# Designing a nanobody against a bacterial glyoxalase/bleomycin resistance protein/dioxygenase

The target, a bacterial glyoxalase/bleomycin resistance protein/dioxygenase: MIDHVSIKVKDVEQAKAFYEAALAPLGYVKGIEYPGGMQLLVEGEPGDVWVAPLPEGAEAVPTHLALRAADAAAVAAFYEAALAAGGTDNGAPGPRDYHPGYYAAFVYDPEGNNIEAVIHDWSE

The starting nanobody, numbered sequentially along its chain: EVQLVESGGGLVQPGRSLTLSCAASGFTLSSYATGWYRQAPGKQRELVAAISDGGTEYADSVKGRFTISRDNAKNSIYLQMNSLRPEDTALYYCAALNLPTFYVYWGQGTQVTVSS

Backbone model:
Amino acid sequence: MIDHVSIKVKDVEQAKAFYEAALAPLGYVKGIEYPGGMQLLVEGEPGDVWVAPLPEGAEAVPTHLALRAADAAAVAAFYEAALAAGGTDNGAPGPRDYHPGYYAAFVYDPEGNNIEAVIHDWSE
Amino acid sequence: EVQLVESGGGLVQPGRSLTLSCAASGFTLSSYATGWYRQAPGKQRELVAAISDGGTEYADSVKGRFTISRDNAKNSIYLQMNSLRPEDTALYYCAALNLPTFYVYWGQGTQVTVSS
Repeated sequence: MIDHVSIKVKDVEQAKAFYEAALAPLGYVKGIEYPGGMQLLVEGEPGDVWVAPLPEGAEAVPTHLALRAADAAAVAAFYEAALAAGGTDNGAPGPRDYHPGYYAAFVYDPEGNNIEAVIHDWSE
Repeated sequence: EVQLVESGGGLVQPGRSLTLSCAASGFTLSSYATGWYRQAPGKQRELVAAISDGGTEYADSVKGRFTISRDNAKNSIYLQMNSLRPEDTALYYCAALNLPTFYVYWGQGTQVTVSS
């Protein structure tokens, strides 16, 4: 299982604001915070998400991260919170043809990383 | 052996001041992102103040009242807490983040109680 992941960004303060708002509907809370970054975690769960600075002179490669949501309402809340926090629409909450029960939303963070909230047990 | 040891907590009346200290051993504090966190009963642990080479950060609730500082010669950070309020009552922790690994060292905490 993933222990932690770091999202490397050029604008740390913008990314801290975005991820705090976007991941809150998925149960994430702030942990460690400092001028150069922030930890987001679900208490008692592995898989912390860190916002951290992209090294000077480095080029970012857009990353895709999918996070499990509790239900379809959480997927929708993630989508609305991420857009309100400055994300760009990449797929409204809804079922996907990928396989049965797939229900997801996608938002680009301000630097082009594709962030997804997903459940696999959705039924009409 | 990496250790963070907080001191300076206690019982104080509203409007008074306290200084918390955190001494590090087993590593050089100035190479880490460090800070003070607090946890009140029934609440989540929250940032109070952090310091790194990139500057300082404060929780909105403490801005203008609390000041974090670092003394590299003593391998220590401090939290000056002025104009203390009952809502500042909490267990205060020192923490140090190893930036390359995202490993966090925590102290044991020092209790601050603000009441009449």

Every structure and binding outcome here is computed rather than measured.

## S52→W, G55→R and L99→V

What happens when CDR2 grows bulkier and CDR3 slimmer? Binder S52 and G55 only graze target P35, while binder L99 rests on target Y34.

The variant is predicted to improve binding and becomes the parent sequence. W52 lies against target Y34 and G36, R55 against target P35, and V99 stays on Y34. The larger side chains probably cover more of this strand and its adjoining loop, though no single substitution can be credited.

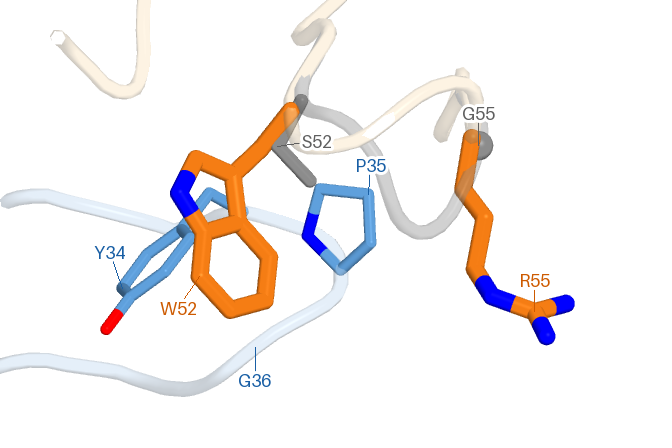
S52→W and G55→R beside target Y34, P35 and G36, with old side chains gray, new ones orange and target residues blue. Each close-up shows one of several predicted models, with close polar atoms joined by dashes; the text counts only contacts that most of the models share.

## A50→Y, F102→R and V104→L

Can the interface take added bulk and a charge? Binder A50 touches target Y34, V104 touches target I32, and F102 spans target H4, S6, W50 and A52.

The calculation strongly disfavors this variant and finds no reliable binding arrangement. Crowding near Y34 or a charge on a largely aromatic patch could be responsible.

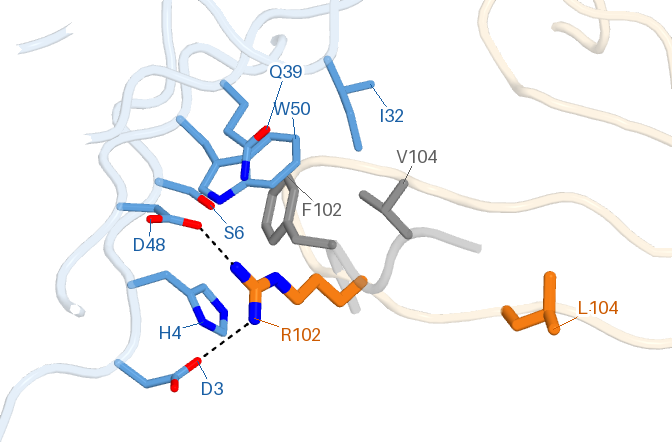
F102→R and V104→L near target H4, S6, I32 and W50.

## E57→G, F102→Y and V104→L

What if position 102 stays aromatic while 57 shrinks and 104 grows? Binder E57 touches target P35 and forms a salt bridge with target K16, but lies near the target's acidic E13 and E33. F102 covers the patch around target W50, and V104 meets target I32.

A large loss is predicted, with no dependable model of the complex. Tyrosine adds only a hydroxyl, but its effect cannot be separated from those of the other substitutions.

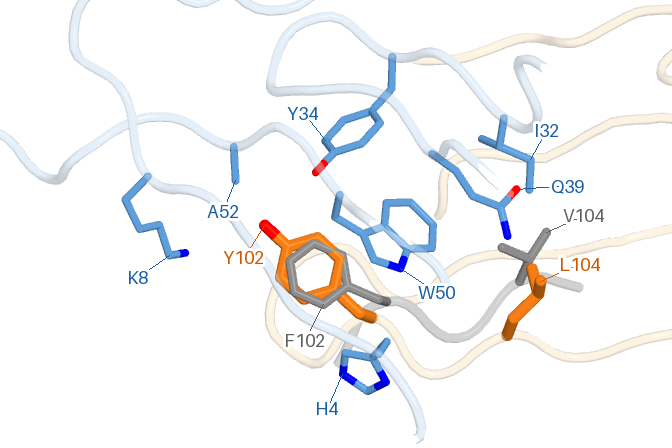
F102→Y and V104→L near target H4, I32, W50 and A52.

## R55→N, L97→F and F102→M

Can CDR3 carry its phenyl ring at 97 instead of 102? Binder L97 contacts target I32, Y34 and W50, F102 shares that tryptophan, and R55 leans on target P35.

This variant is predicted to bind far worse, and its placement is uncertain. A ring may be too large at 97, and flexible methionine may poorly replace a flat aromatic face.

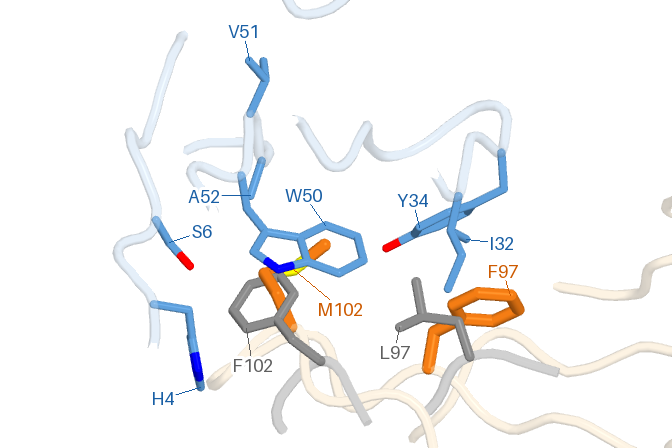
F102→M and L97→F near target H4, I32, Y34 and W50.

## A50→G, L97→G and V104→A

How do smaller side chains fare? Binder A50, L97 and V104 together cover target I32, Y34 and W50.

Trimming them is predicted to impair binding severely. No trustworthy pose emerges, plausibly because too little nonpolar surface remains to bury these target residues.

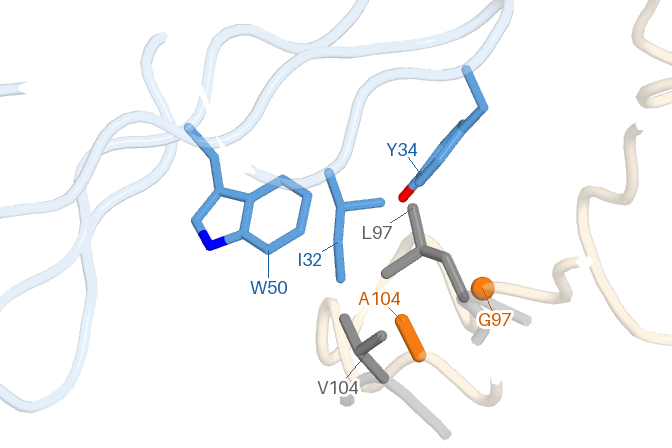
L97→G and V104→A beside target I32, Y34 and W50.

## A33→K, L97→F and F102→L

What follows from swapping the CDR3 leucine and phenylalanine and adding a lysine to CDR1? Binder A33 and L97 both touch target Y34, while L97 and F102 share target W50.

The result is a large predicted loss, without a credible pose. The swap preserves CDR3's composition, so the location of its bulk may matter, although lysine in place of a small contacting alanine could also explain the loss.

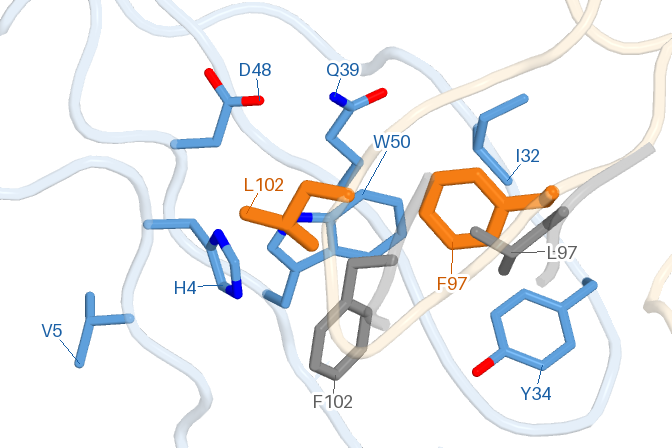
F102→L and L97→F laid onto the parent sequence's pose, near target H4, I32, Y34 and W50.

## E57→D, T101→I and V104→P

What do a shorter acid, an isoleucine and a proline do together? Binder E57 pairs with target K16, T101 brushes target H4, and V104 sits on target I32.

The variant is predicted to bind worse. D57 keeps the salt bridge and remains near target E33, the I101 backbone hydrogen-bonds to H4, and P104 still meets I32. These contacts do not explain the loss, though proline may strain the CDR3 backbone.

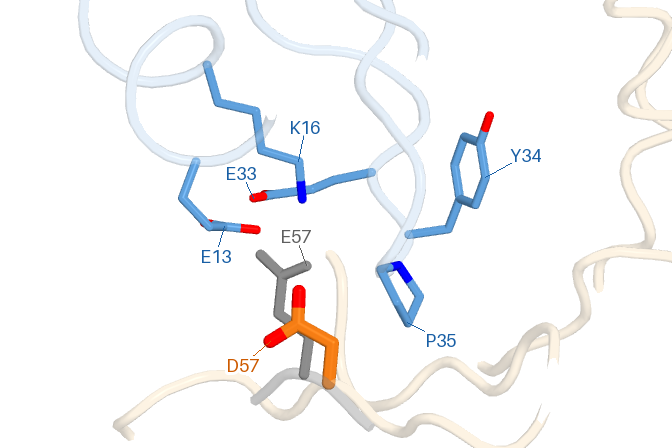
E57→D among target E13, K16, E33 and P35.

## A33→M, E57→Y and V99→F

Is there room for larger residues around target Y34 and P35? Binder A33 and V99 contact the tyrosine, and binder E57 the proline.

The calculation heavily disfavors the combination and cannot place the nanobody with confidence. With binder W52 already against Y34, overcrowding is a reasonable guess.

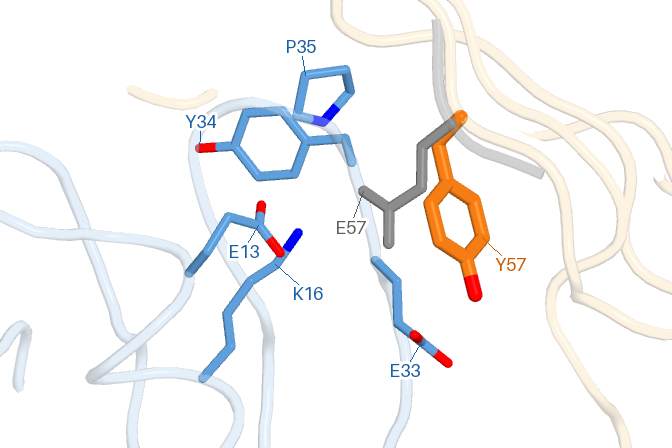
E57→Y superimposed on the parent sequence's pose, near target K16, E33, Y34 and P35.

## A33→I, A50→Y and T101→S

What if both alanines facing target Y34 grow while position 101 shrinks? Binder A33 and A50 rest on that tyrosine, and T101 hardly reaches target H4.

Predicted binding is much worse, and no clear arrangement is found. The small alanines may be what lets Y34 sit close to the nanobody.

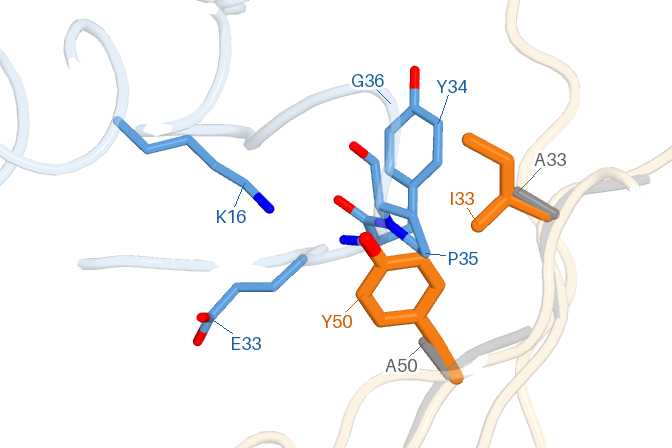
A50→Y and A33→I laid onto the parent sequence's pose, near target E33, Y34 and P35.

## L29→V, E57→D and L97→V

Does it matter if each of these side chains loses a carbon? Binder L29 has no consistent target contact, E57 pairs with target K16, and L97 touches target I32, Y34 and W50.

Predicted binding is essentially unchanged, so the parent sequence stays. V29 remains off the interface, V97 keeps leucine's partners, and D57 touches target P35 without the salt bridge. Binder V104 gains target W50 and the T101 backbone hydrogen-bonds to target H4, while binder W52 leaves target G36. These gains and losses may cancel.

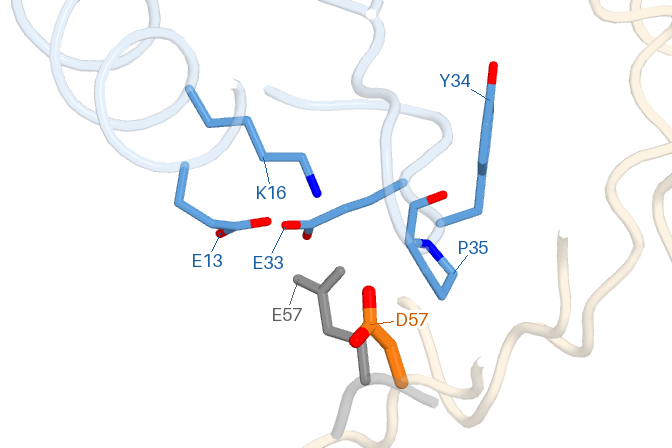
E57→D beside target K16, E33, Y34 and P35.

## L29→V, L97→V and T101→I

How do the same valines fare with isoleucine at 101 and E57 left in place? Binder L29 lacks a steady partner, L97 meets target I32, Y34 and W50, and T101 skims target H4.

This is a predicted gain, and all three substitutions enter the parent sequence. V97 preserves leucine's contacts and the I101 backbone hydrogen-bonds to H4. Binder V104 reaches target W50 and E57 settles against target E33, although binder W52 again loses target G36.

The comparison with the previous variant points to keeping glutamate, adding isoleucine or both. The hydrogen bond alone is an unlikely explanation, since threonine makes it too.

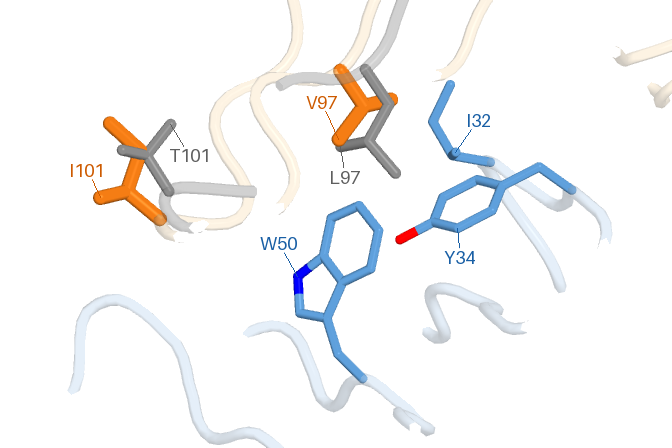
L97→V and T101→I, shown with target I32, Y34 and W50.

## S31→T, E57→V and Y103→R

What happens when the acid at 57 turns nonpolar, alongside two peripheral substitutions? Binder E57 touches target E33 and P35, attracted by target K16 but close to the like charges of target E13 and E33. Binder S31 and Y103 make no lasting target contact.

The calculation favors this variant, which becomes the parent sequence. V57 nestles against target Y34 and P35, while T31 and R103 find no steady partner. Relief of repulsion and nonpolar packing may outweigh the lost salt bridge, though the other substitutions could contribute indirectly.

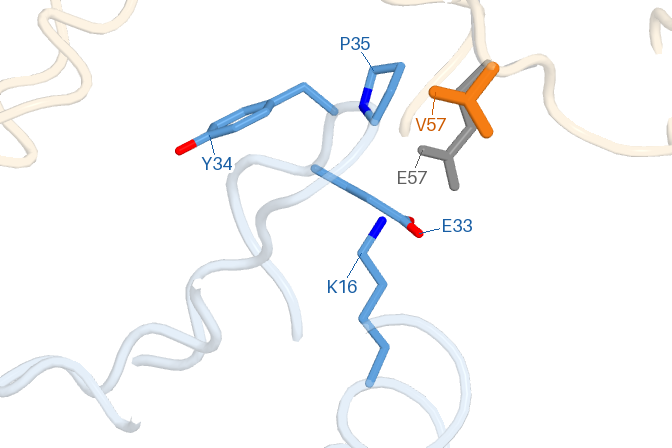
E57→V beside target K16, E33, Y34 and P35.

## A50→G, R55→K and V97→Y

Can tyrosine fit at 97 with glycine at 50 and lysine at 55? Binder V97 contacts target I32, Y34 and W50, A50 shares Y34, and R55 touches target P35.

The substitutions are predicted to impair binding greatly, leaving the pose unresolved. As with phenylalanine, a ring at 97 may exceed the available space, though glycine also removes the methyl group facing Y34.

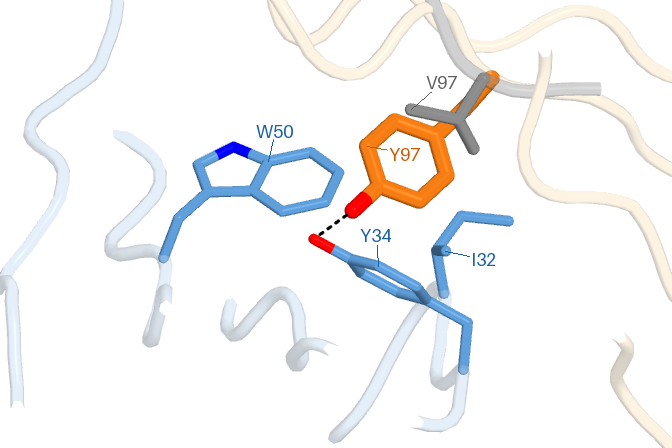
V97→Y beside target I32, Y34 and W50.

## A33→W, V97→N and F102→S

What does a more polar CDR3 do alongside a tryptophan in CDR1? Binder A33 and V97 meet target Y34, and F102 covers target H4, S6, W50 and A52.

A steep predicted loss follows, with no convincing complex. Small polar side chains probably cover the target's aromatic rings poorly, and tryptophan may not fit at 33.

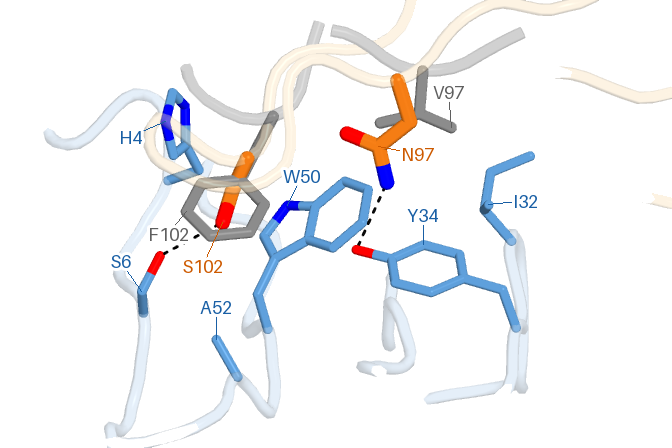
F102→S and V97→N near target H4, I32, Y34 and W50.

## A50→W, A95→I and F102→V

Can bulk move from position 102 to 50 and 95? Binder A50 touches target Y34, A95 just reaches target I32, and F102 spans target H4, S6, W50 and A52.

The variant is predicted to bind far worse. The binder's new W50 contacts target I32, Y34 and P35 and hydrogen-bonds to the backbone of target E33, while binder W52 and V99 reach target P53.

However, binder Y37 loses its own hold on I32 and E33, binder Q44 leaves target V29, and V102 retains only target H4 and W50. The tryptophan may shift the nanobody, gaining contacts at the framework's expense.

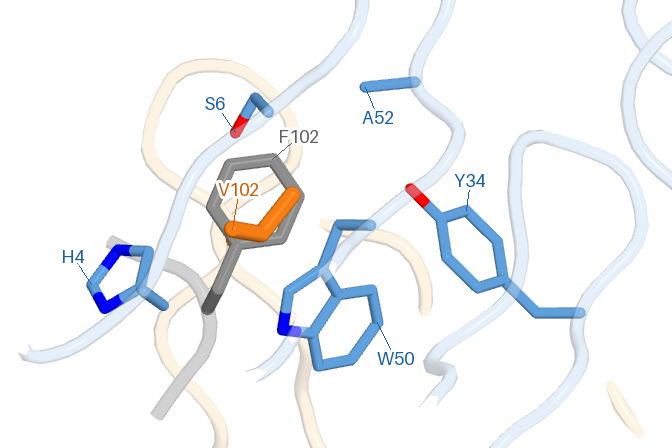
F102→V near target H4, S6, W50 and A52.

## I51→W, T56→W and I101→Q

How do substitutions at the rim behave? Binder I51 and T56 lightly touch target P35, and I101 in this parent sequence only grazes target H4.

They are strongly disfavored by the calculation. Neither tryptophan gains a steady target contact, and Q101 remains marginal. Binder W52 regains target G36, but binder A33, Q44 and L47 lose target Y34, V29 and E33, respectively. The added bulk may distort CDR2 and disturb the interface indirectly.

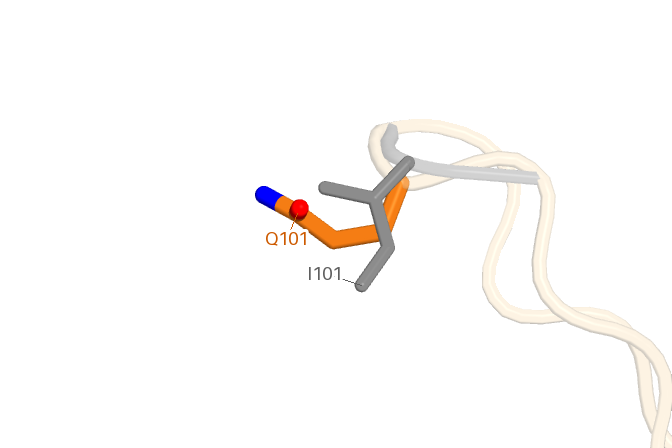
I101→Q, with no target residue close enough to be drawn.

## A95→F, V97→W and F102→W

Do larger aromatic residues in CDR3 suit the target's own rings? Binder A95 skims target I32, V97 contacts target I32, Y34 and W50, and F102 covers the patch around target H4 and W50.

The predicted loss is large, and no reliable pose is found. Hydrophobic character probably cannot compensate for side chains too big to fit together.

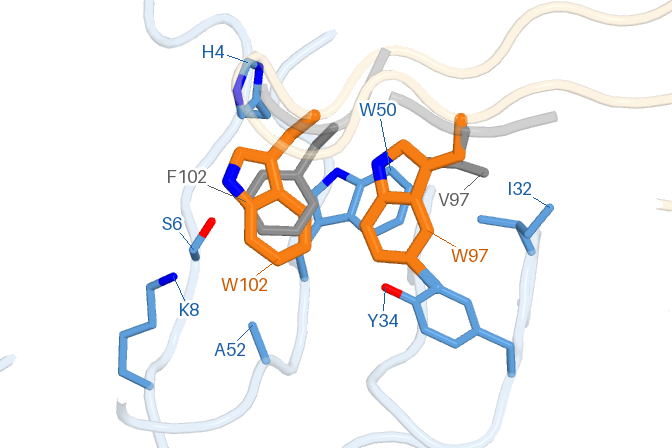
F102→W and V97→W near target H4, I32, Y34 and W50.

## What does this target want from a binder?

The best design carries L29→V, S31→T, S52→W, G55→R, E57→V, L97→V, L99→V, T101→I and Y103→R. It is predicted to bind far better than the starting nanobody, and its interface is modelled with confidence.

Its sequence: EVQLVESGGGLVQPGRSLTLSCAASGFTVSTYATGWYRQAPGKQRELVAAIWDGRTVYADSVKGRFTISRDNAKNSIYLQMNSLRPEDTALYYCAAVNVPIFRVYWGQGTQVTVSS

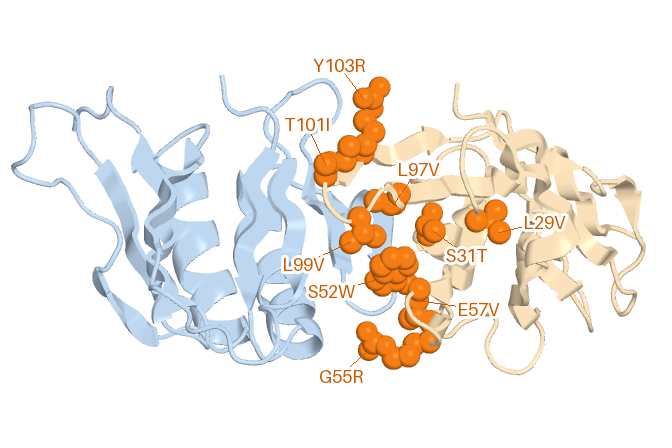
The whole final complex, with the target pale blue, the binder pale orange and side chains that differ from the start as orange spheres.

The predictions favor a closely fitted, mostly nonpolar surface over target I32, Y34 and W50. On the binder, that means alanines at 33 and 50, compact valines at 97, 99 and 104, and phenylalanine at 102 across target H4, S6, W50 and A52. Around target Y34 and P35, they favor a large aromatic W52, a long R55 and a small, uncharged V57.

The nanobody's framework also carries the modelled interface. Its Y37 and W106 rest on target I32, Y37 hydrogen-bonds to the backbone of target E33, and L47 and Q44 meet target E33 and V29, respectively.

The calculation disfavors variants that enlarge binder position 33, replace A50, F102 or V104, put a ring, glycine or asparagine at 97, or add tryptophans at 51 and 56. Because these substitutions always come in groups, the preferences are inferred from combinations, and the effect of each alone remains uncertain.